# Fitting an antibody to a charged face of GTP pyrophosphokinase

How does an antibody grip a surface where acidic and basic side chains lie close together, with hydrophobic ones among them? A charge that suits one neighbor may repel the next, and covering either means stripping away its water. This is the problem posed by a patch of helices and loops on GTP pyrophosphokinase from Pseudomonadota.

Target sequence: MVLIEMALQRALSAYMGKVDKAGMPYILHPLRLMARFTDPFEQAVSLLHDVIEDSDTTAEDLLNEGFPEFVVEVVVILSRRRGESYADFIERICLNPLARKIKLADIEDNLNVLRLASLGESDLRRVSKYHQAWKRLSTFEAGQ

Starting antibody Fv: VH: QITLKESGPTLVKPTQTLTLTCTVSGFSVTLISVHWIRQPPGKALEWLGVISPDGDKAYNAAFMSRLTITKDNSKNQVVLTMNNMDPVDTATYYCARRDPDYIALAYWGQGTLVTVSS VL: DIQMTQSPSSLSASVGDRVTITCKASQDVGSFLAWYQQKPGKAPKLLIYDASDRHTGVPDRFSGSGYGTDFTFTISSLQPEDIATYFCQQSAIATRTFGQGTKLEIK

Computed backbone of the complex, before any changes:
Amino acid sequence: MVLIEMALQRALSAYMGKVDKAGMPYILHPLRLMARFTDPFEQAVSLLHDVIEDSDTTAEDLLNEGFPEFVVEVVVILSRRRGESYADFIERICLNPLARKIKLADIEDNLNVLRLASLGESDLRRVSKYHQAWKRLSTFEAGQ
Amino acid sequence: QITLKESGPTLVKPTQTLTLTCTVSGFSVTLISVHWIRQPPGKALEWLGVISPDGDKAYNAAFMSRLTITKDNSKNQVVLTMNNMDPVDTATYYCARRDPDYIALAYWGQGTLVTVSS
Amino acid sequence: DIQMTQSPSSLSASVGDRVTITCKASQDVGSFLAWYQQKPGKAPKLLIYDASDRHTGVPDRFSGSGYGTDFTFTISSLQPEDIATYFCQQSAIATRTFGQGTKLEIK
Repeated sequence: MVLIEMALQRALSAYMGKVDKAGMPYILHPLRLMARFTDPFEQAVSLLHDVIEDSDTTAEDLLNEGFPEFVVEVVVILSRRRGESYADFIERICLNPLARKIKLADIEDNLNVLRLASLGESDLRRVSKYHQAWKRLSTFEAGQ
Repeated sequence: QITLKESGPTLVKPTQTLTLTCTVSGFSVTLISVHWIRQPPGKALEWLGVISPDGDKAYNAAFMSRLTITKDNSKNQVVLTMNNMDPVDTATYYCARRDPDYIALAYWGQGTLVTVSS
Repeated sequence: DIQMTQSPSSLSASVGDRVTITCKASQDVGSFLAWYQQKPGKAPKLLIYDASDRHTGVPDRFSGSGYGTDFTFTISSLQPEDIATYFCQQSAIATRTFGQGTKLEIK
């Protein structure tokens, strides 16, 4: 089974029945990210980037399924930890070129507020958080 | 609550390897990156490198051929190793971390002076 | 690497004076610029982060401004306890770089 098919299968299993803030199937988000890249490893990481955070999937599960170690490592980097502030999370992502690239795409997709039926105060706080993270990651990326 | 403390030898002979340990308290090295910075007497601060919670590293290019930063998660420690010390490497060595909300280095250890001489 | 050029290298002023120190980055650092105070024998103390925001507990007389490559640090009314070396630091990329410092003395 080719890498992208493996990642699609795992992502579909992990996200089955989940919806985004607009009420659409959550799987559409990683699919949009995957479509932004042509490199198979970038595509796989895009599909898998939330599976550890948003399901019972572990890094060990991914390794046992045959995903390359460096793909799993980047998915772990992209998974926010218990007790970790969002600012700390973004800072450690900055240090990994692949994680940084995928997180930029992730934030850009999350900043598309036109998919939302309305914007409340919680949405605006989330947009502000994402914009700050985007500025940090973009400046870091440009200086490489 | 948040503290960082540098420990290790204060006198090193030329060509020897320096090993310094940063012991942190009030936060975990599994969640927050730790930086190493040095300051030669009377001179500017020089950033040496950083180690992330995931073990990703970045080093100052001027030192990267002889510099290694590692950590021990169970001891909550970060270790600086610098090979082939020279008298020009005499400096106060600091470890530091960022503010919880901002990128700037807000928490610094007291520093340890390392003298490199025969 | 991003070089930080700070001016002046030393400065002598009277209590109550307005003090201005500048810092120029060799490339765009956005707002990822900090100012530190360092007294002899002590670790640096963060005063200003994100170019213009005061760190907690820092008196109102300290301020910063700028964006991109040109930055200014100001002490609006110099106090005796402000004797120190001041320096800027960029954090826009992995390698953090510091200005060479401005040694501030009271006349």

All structures here come from modelling, and every outcome is computed from them rather than measured. Numbering is sequential along each chain. Each mutant is built on and compared with the current lead, initially the starting Fv.

## Heavy-chain D to Y at position 54

This replacement is predicted to render the antibody far less potent at binding. Heavy-chain D54, in CDR-H2, rests against target I77 and forms salt bridges with target R81 and R92. Tyrosine has no charge to offer these arginines, a plausible cost, though the mutant cannot be placed reliably on the target.

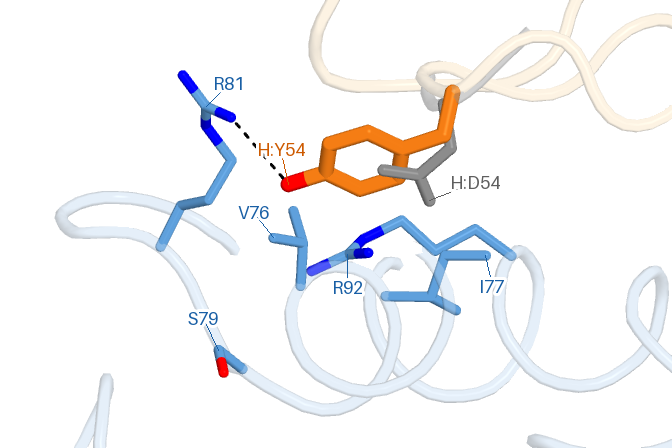
Heavy-chain D to Y at position 54 near target I77, R81 and R92, with the old side chain gray, the new one orange and target residues blue. Dashes in these pictures mark polar contacts in a single prediction; the text follows the consensus of the predictions, so the two can differ.

## Heavy-chain D to G at position 54

Applied to the current lead, glycine is predicted to be highly detrimental to binding. No dependable pose emerges. Glycine removes the carboxylate without adding bulk, which suggests that crowding alone cannot explain this position's sensitivity.

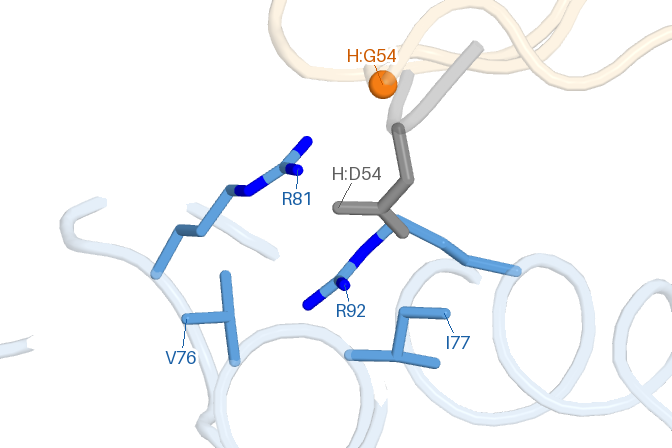
Heavy-chain D to G at position 54, with target I77, R81 and R92.

## Heavy-chain D to W at position 54

The computed effect of tryptophan on binding is strongly negative. Its contacts are uncertain, but a large neutral ring is presumably a poor substitute for a compact acid beside the target's arginines.

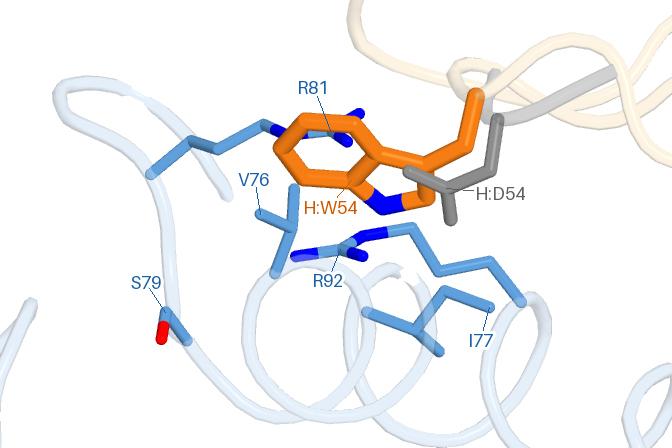
Heavy-chain D to W at position 54, laid onto the earlier pose beside target I77, R81 and R92.

## Heavy-chain D to E at position 54

The glutamate mutant's affinity is estimated to be far below that of the current lead. It too lacks a trustworthy pose. Glutamate keeps the charge but reaches one methylene farther, so the site appears to need the right geometry as well as an acid. Heavy-chain D54 stays.

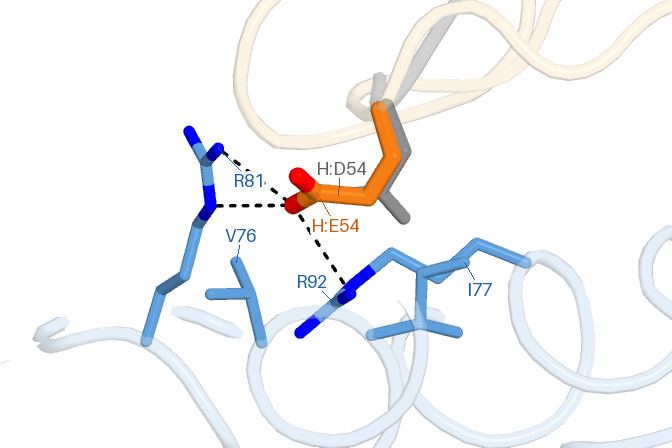
Heavy-chain D to E at position 54, with target I77, R81 and R92.

## Light-chain I to M at position 93

Introducing methionine is expected to lower binding. Light-chain I93, in CDR-L3, lies against target G143, whereas methionine only grazes target F140. The flexible chain may fit less snugly than the branched one, and a new contact between heavy-chain D56 and target L95 does not compensate.

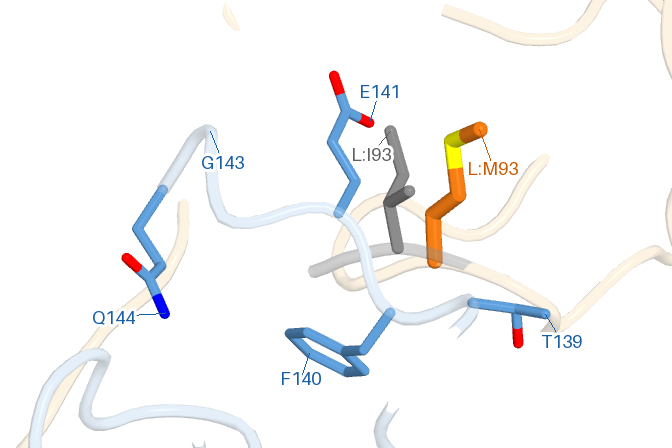
Light-chain I to M at position 93, with target F140 and G143.

## Light-chain S to R at position 91

Arginine here renders the modelled antibody much less potent at binding. Light-chain S91 makes a backbone hydrogen bond with target R136. The mutant's placement is unresolved, but a long cation could both crowd and repel that arginine.

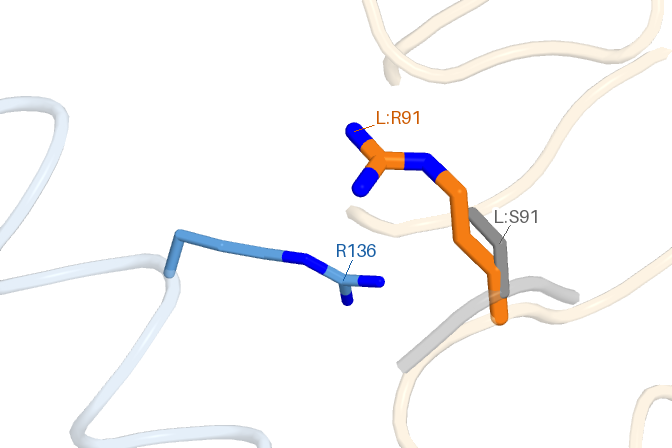
Light-chain S to R at position 91, laid onto the earlier pose beside target R136.

## Heavy-chain R to T at position 98 and light-chain T to Q at position 95

Applied together, these replacements are predicted to benefit binding. Heavy-chain R98, in CDR-H3, contacts target A87 and E91 and pairs with target D88; threonine merely brushes D88. Light-chain position 95 has no persistent target contact before or after.

Elsewhere, light-chain R96 gains a salt bridge with target E91, and heavy-chain D56 settles against target L95. Removing one arginine may give another access to E91, but neither replacement is tested alone, so neither can take the credit. Both pass into the current lead.

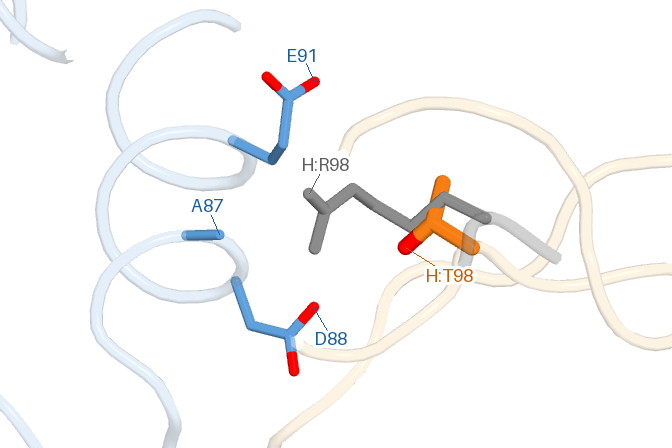
Heavy-chain R to T at position 98, with target A87, D88 and E91.

## Light-chain F to E at position 32 and I to S at position 93

The predicted effect of this pair on binding is sharply negative. In the current lead, light-chain F32 leans on target R136 and light-chain I93 on target E141. The mutant yields no reliable pose. Lost hydrophobic surface may outweigh any attraction between glutamate and arginine, though the two replacements cannot be judged separately.

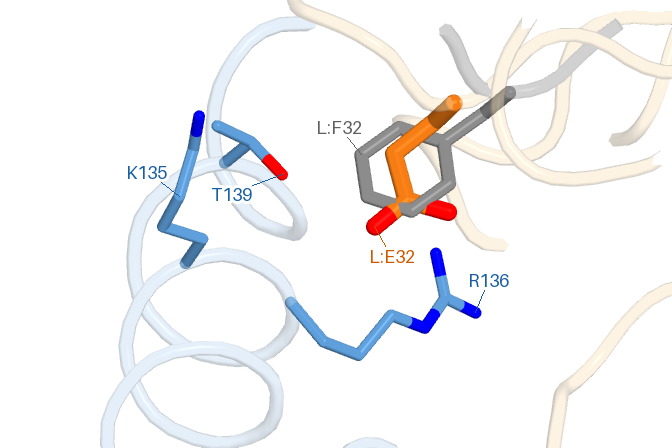
Light-chain F to E at position 32, with target K135, R136 and T139.

## Heavy-chain D to K at position 99

This mutant's affinity is estimated to be lower than the current lead's. A faint contact with target D88 gives way to a faint one with target A87, while heavy-chain S52 loses its contact with target R92. The charge reversal may act indirectly, through the arrangement of the loops.

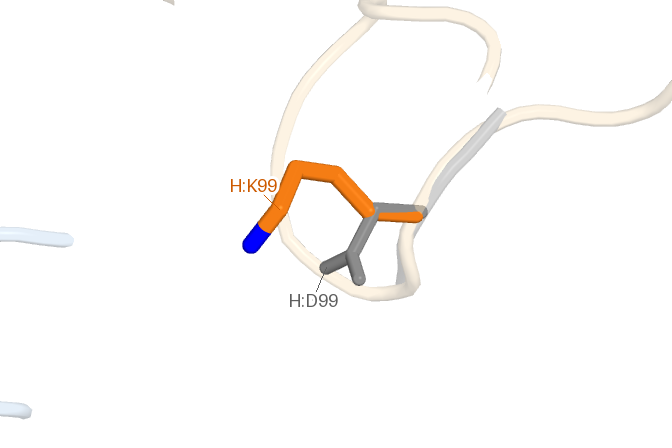
Heavy-chain D to K at position 99, with the old antibody laid onto the new pose and no target residue close enough to draw.

## Light-chain A to E at position 94

Introducing glutamate is expected to lower binding greatly. Light-chain A94 nestles against target F140 and A142 and shares a backbone-to-backbone hydrogen bond with target E141. Glutamate holds none of these, probably because it is too large and polar for the spot.

The pose shifts, gaining heavy-chain contacts with target S85, Y86 and D88 but losing others with target R81, R92 and L95.

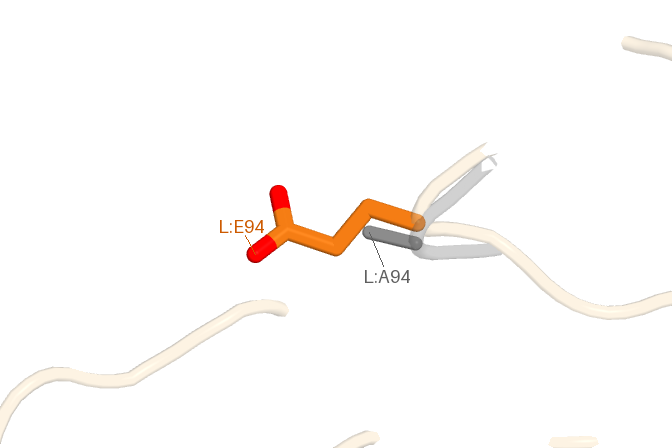
Light-chain A to E at position 94, with the old antibody laid onto the new pose and no target residue within drawing range.

## Heavy-chain P to Y at position 53

Tyrosine is predicted to render the antibody a far weaker binder. Heavy-chain P53 sits against target R92, and its rigid ring may help aim the neighboring D54. Tyrosine could disturb that arrangement, although the modelled complex is too uncertain to show how.

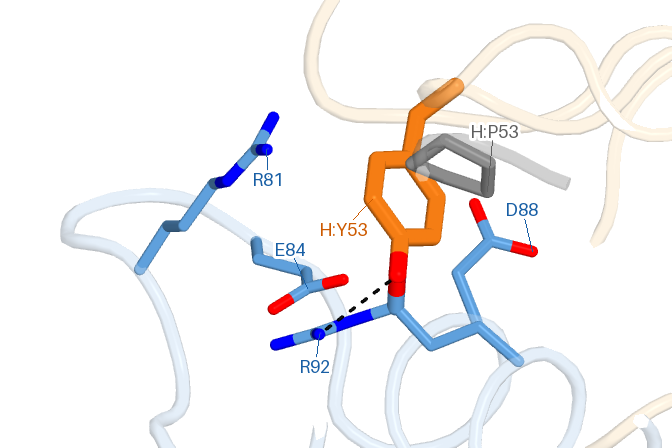
Heavy-chain P to Y at position 53, with target R81, E84, D88 and R92.

## Heavy-chain D to G at position 56

In this antibody, the replacement is predicted to be very harmful to binding. Heavy-chain D56 rests on target L95, which glycine scarcely reaches. Heavy-chain D54 also loses its salt bridges with target R81 and R92, suggesting that a more flexible CDR-H2 no longer holds that acid in place.

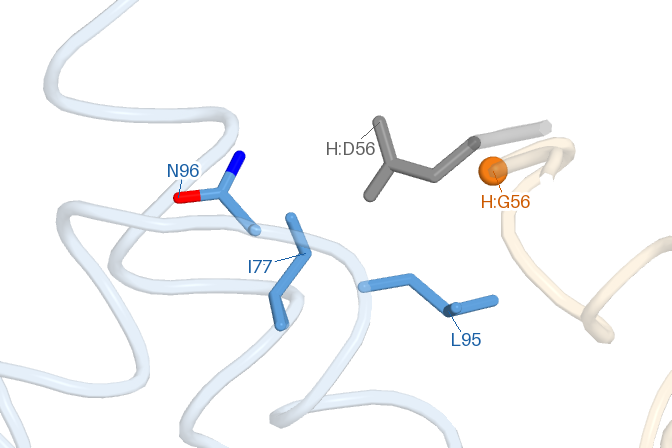
Heavy-chain D to G at position 56, with target I77, L95 and N96.

## Heavy-chain I to R at position 103

The computed effect of arginine on binding is negative. Like isoleucine, it lies against target E91 and R136, but it brings a positive charge close to R136. Repulsion is the likely cost, despite the acid nearby.

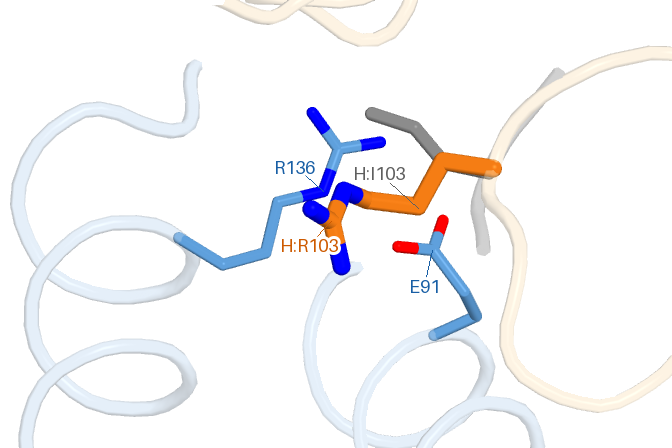
Heavy-chain I to R at position 103, with target E91 and R136.

## Heavy-chain I to Y at position 32

The tyrosine mutant's estimated affinity falls far below the current lead's. Heavy-chain I32, in CDR-H1, contacts target D88. An aromatic ring may be too large here, but there is no credible pose to confirm it.

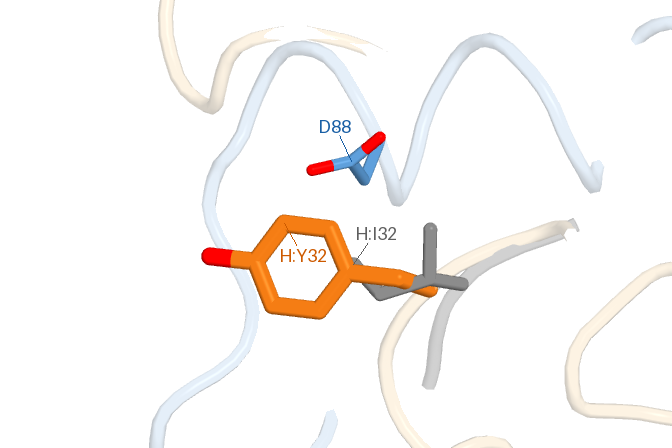
Heavy-chain I to Y at position 32, with target D88.

## Heavy-chain I to A at position 32

Introducing alanine is expected to raise binding. It retains only a trace of isoleucine's contact with target D88, but heavy-chain R97 now forms a salt bridge with that acid. The smaller side chain seems to make room for a charged partner. This mutant becomes the current lead.

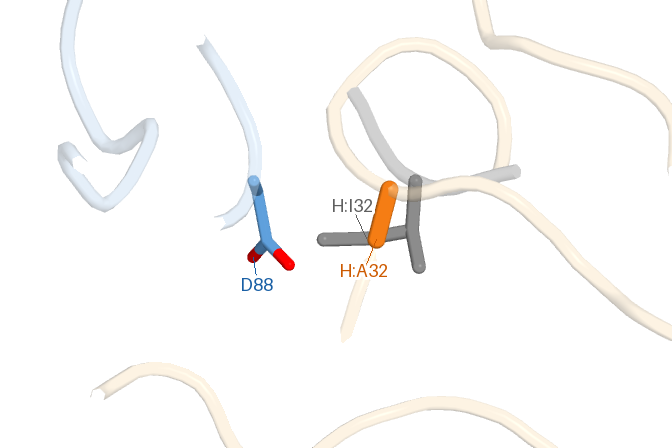
Heavy-chain I to A at position 32, with target D88.

## Heavy-chain P to E at position 100

Glutamate is predicted to render the antibody far less potent at binding. The backbone hydrogen bond to target S85 survives, and heavy-chain T98 gains a hydrogen bond to target D88, so the contacts do not explain the result. Lost loop rigidity is one possibility.

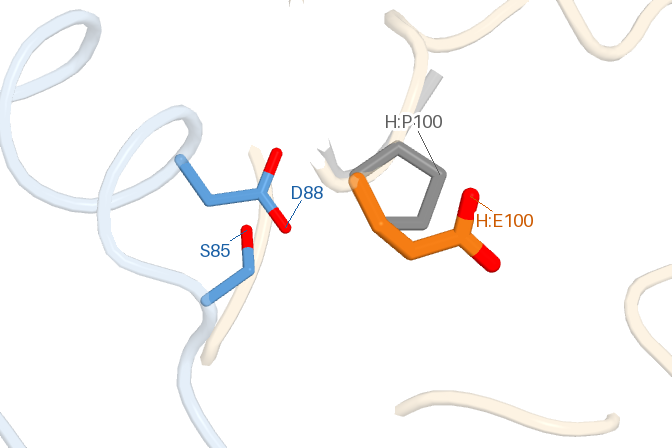
Heavy-chain P to E at position 100, with target S85 and D88.

## Heavy-chain I to P at position 103

Applied to the current lead, proline is predicted to be beneficial for binding, and it is kept. It touches target E91 and R136 as isoleucine does, so the contacts offer no clear reason. Proline may steady CDR-H3 while avoiding the charge that arginine brings.

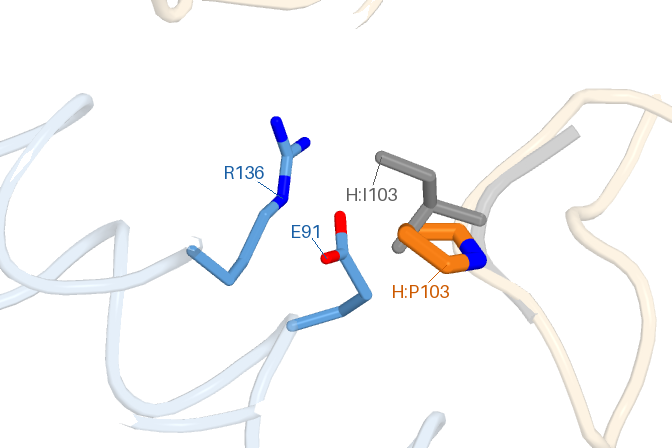
Heavy-chain I to P at position 103, with target E91 and R136.

## The resulting antibody

The best design of the series carries heavy-chain A32, T98 and P103 with light-chain Q95. Its predicted binding is far better than that of the starting Fv, and its interface is modelled with confidence.

Final sequences: VH: QITLKESGPTLVKPTQTLTLTCTVSGFSVTLASVHWIRQPPGKALEWLGVISPDGDKAYNAAFMSRLTITKDNSKNQVVLTMNNMDPVDTATYYCARTDPDYPALAYWGQGTLVTVSS VL: DIQMTQSPSSLSASVGDRVTITCKASQDVGSFLAWYQQKPGKAPKLLIYDASDRHTGVPDRFSGSGYGTDFTFTISSLQPEDIATYFCQQSAIAQRTFGQGTKLEIK

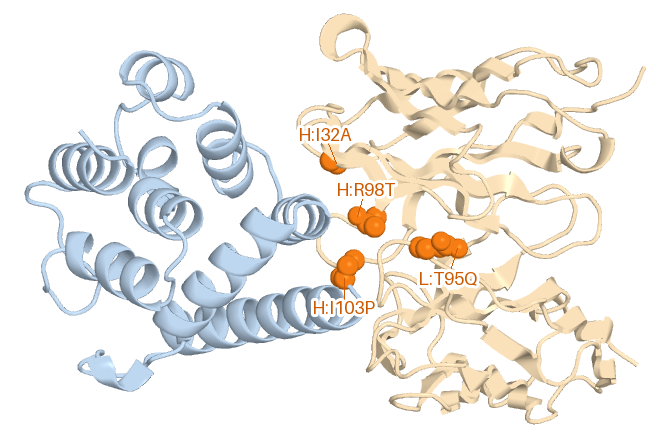
The whole final complex, with the target pale blue, the antibody pale orange and side chains that differ from the start as orange spheres.

## What this target wants from a binder

The predictions favor a short acid at heavy-chain position 54, facing target R81 and R92, with heavy-chain P53 and D56 preserved around it. They also favor arginines that can reach the target's acids: heavy-chain R97 for target D88 and light-chain R96 for target E91. A small side chain at heavy-chain position 32 appears to assist the D88 pairing, while heavy-chain T98 and light-chain Q95 are supported only as a pair.

Elsewhere, compact or nonpolar residues are preferred. Heavy-chain P100 meets target S85; heavy-chain P103 and light-chain F32 and S91 surround target R136; and light-chain I93 and A94 cover target G143 and F140.

The predictions argue against adding positive charge beside target R136, enlarging heavy-chain position 32, loosening CDR-H2 with glycine, or placing glutamate at light-chain position 94 or heavy-chain position 100. On this mixed surface, a charge seems to help only when its reach and position suit its partner.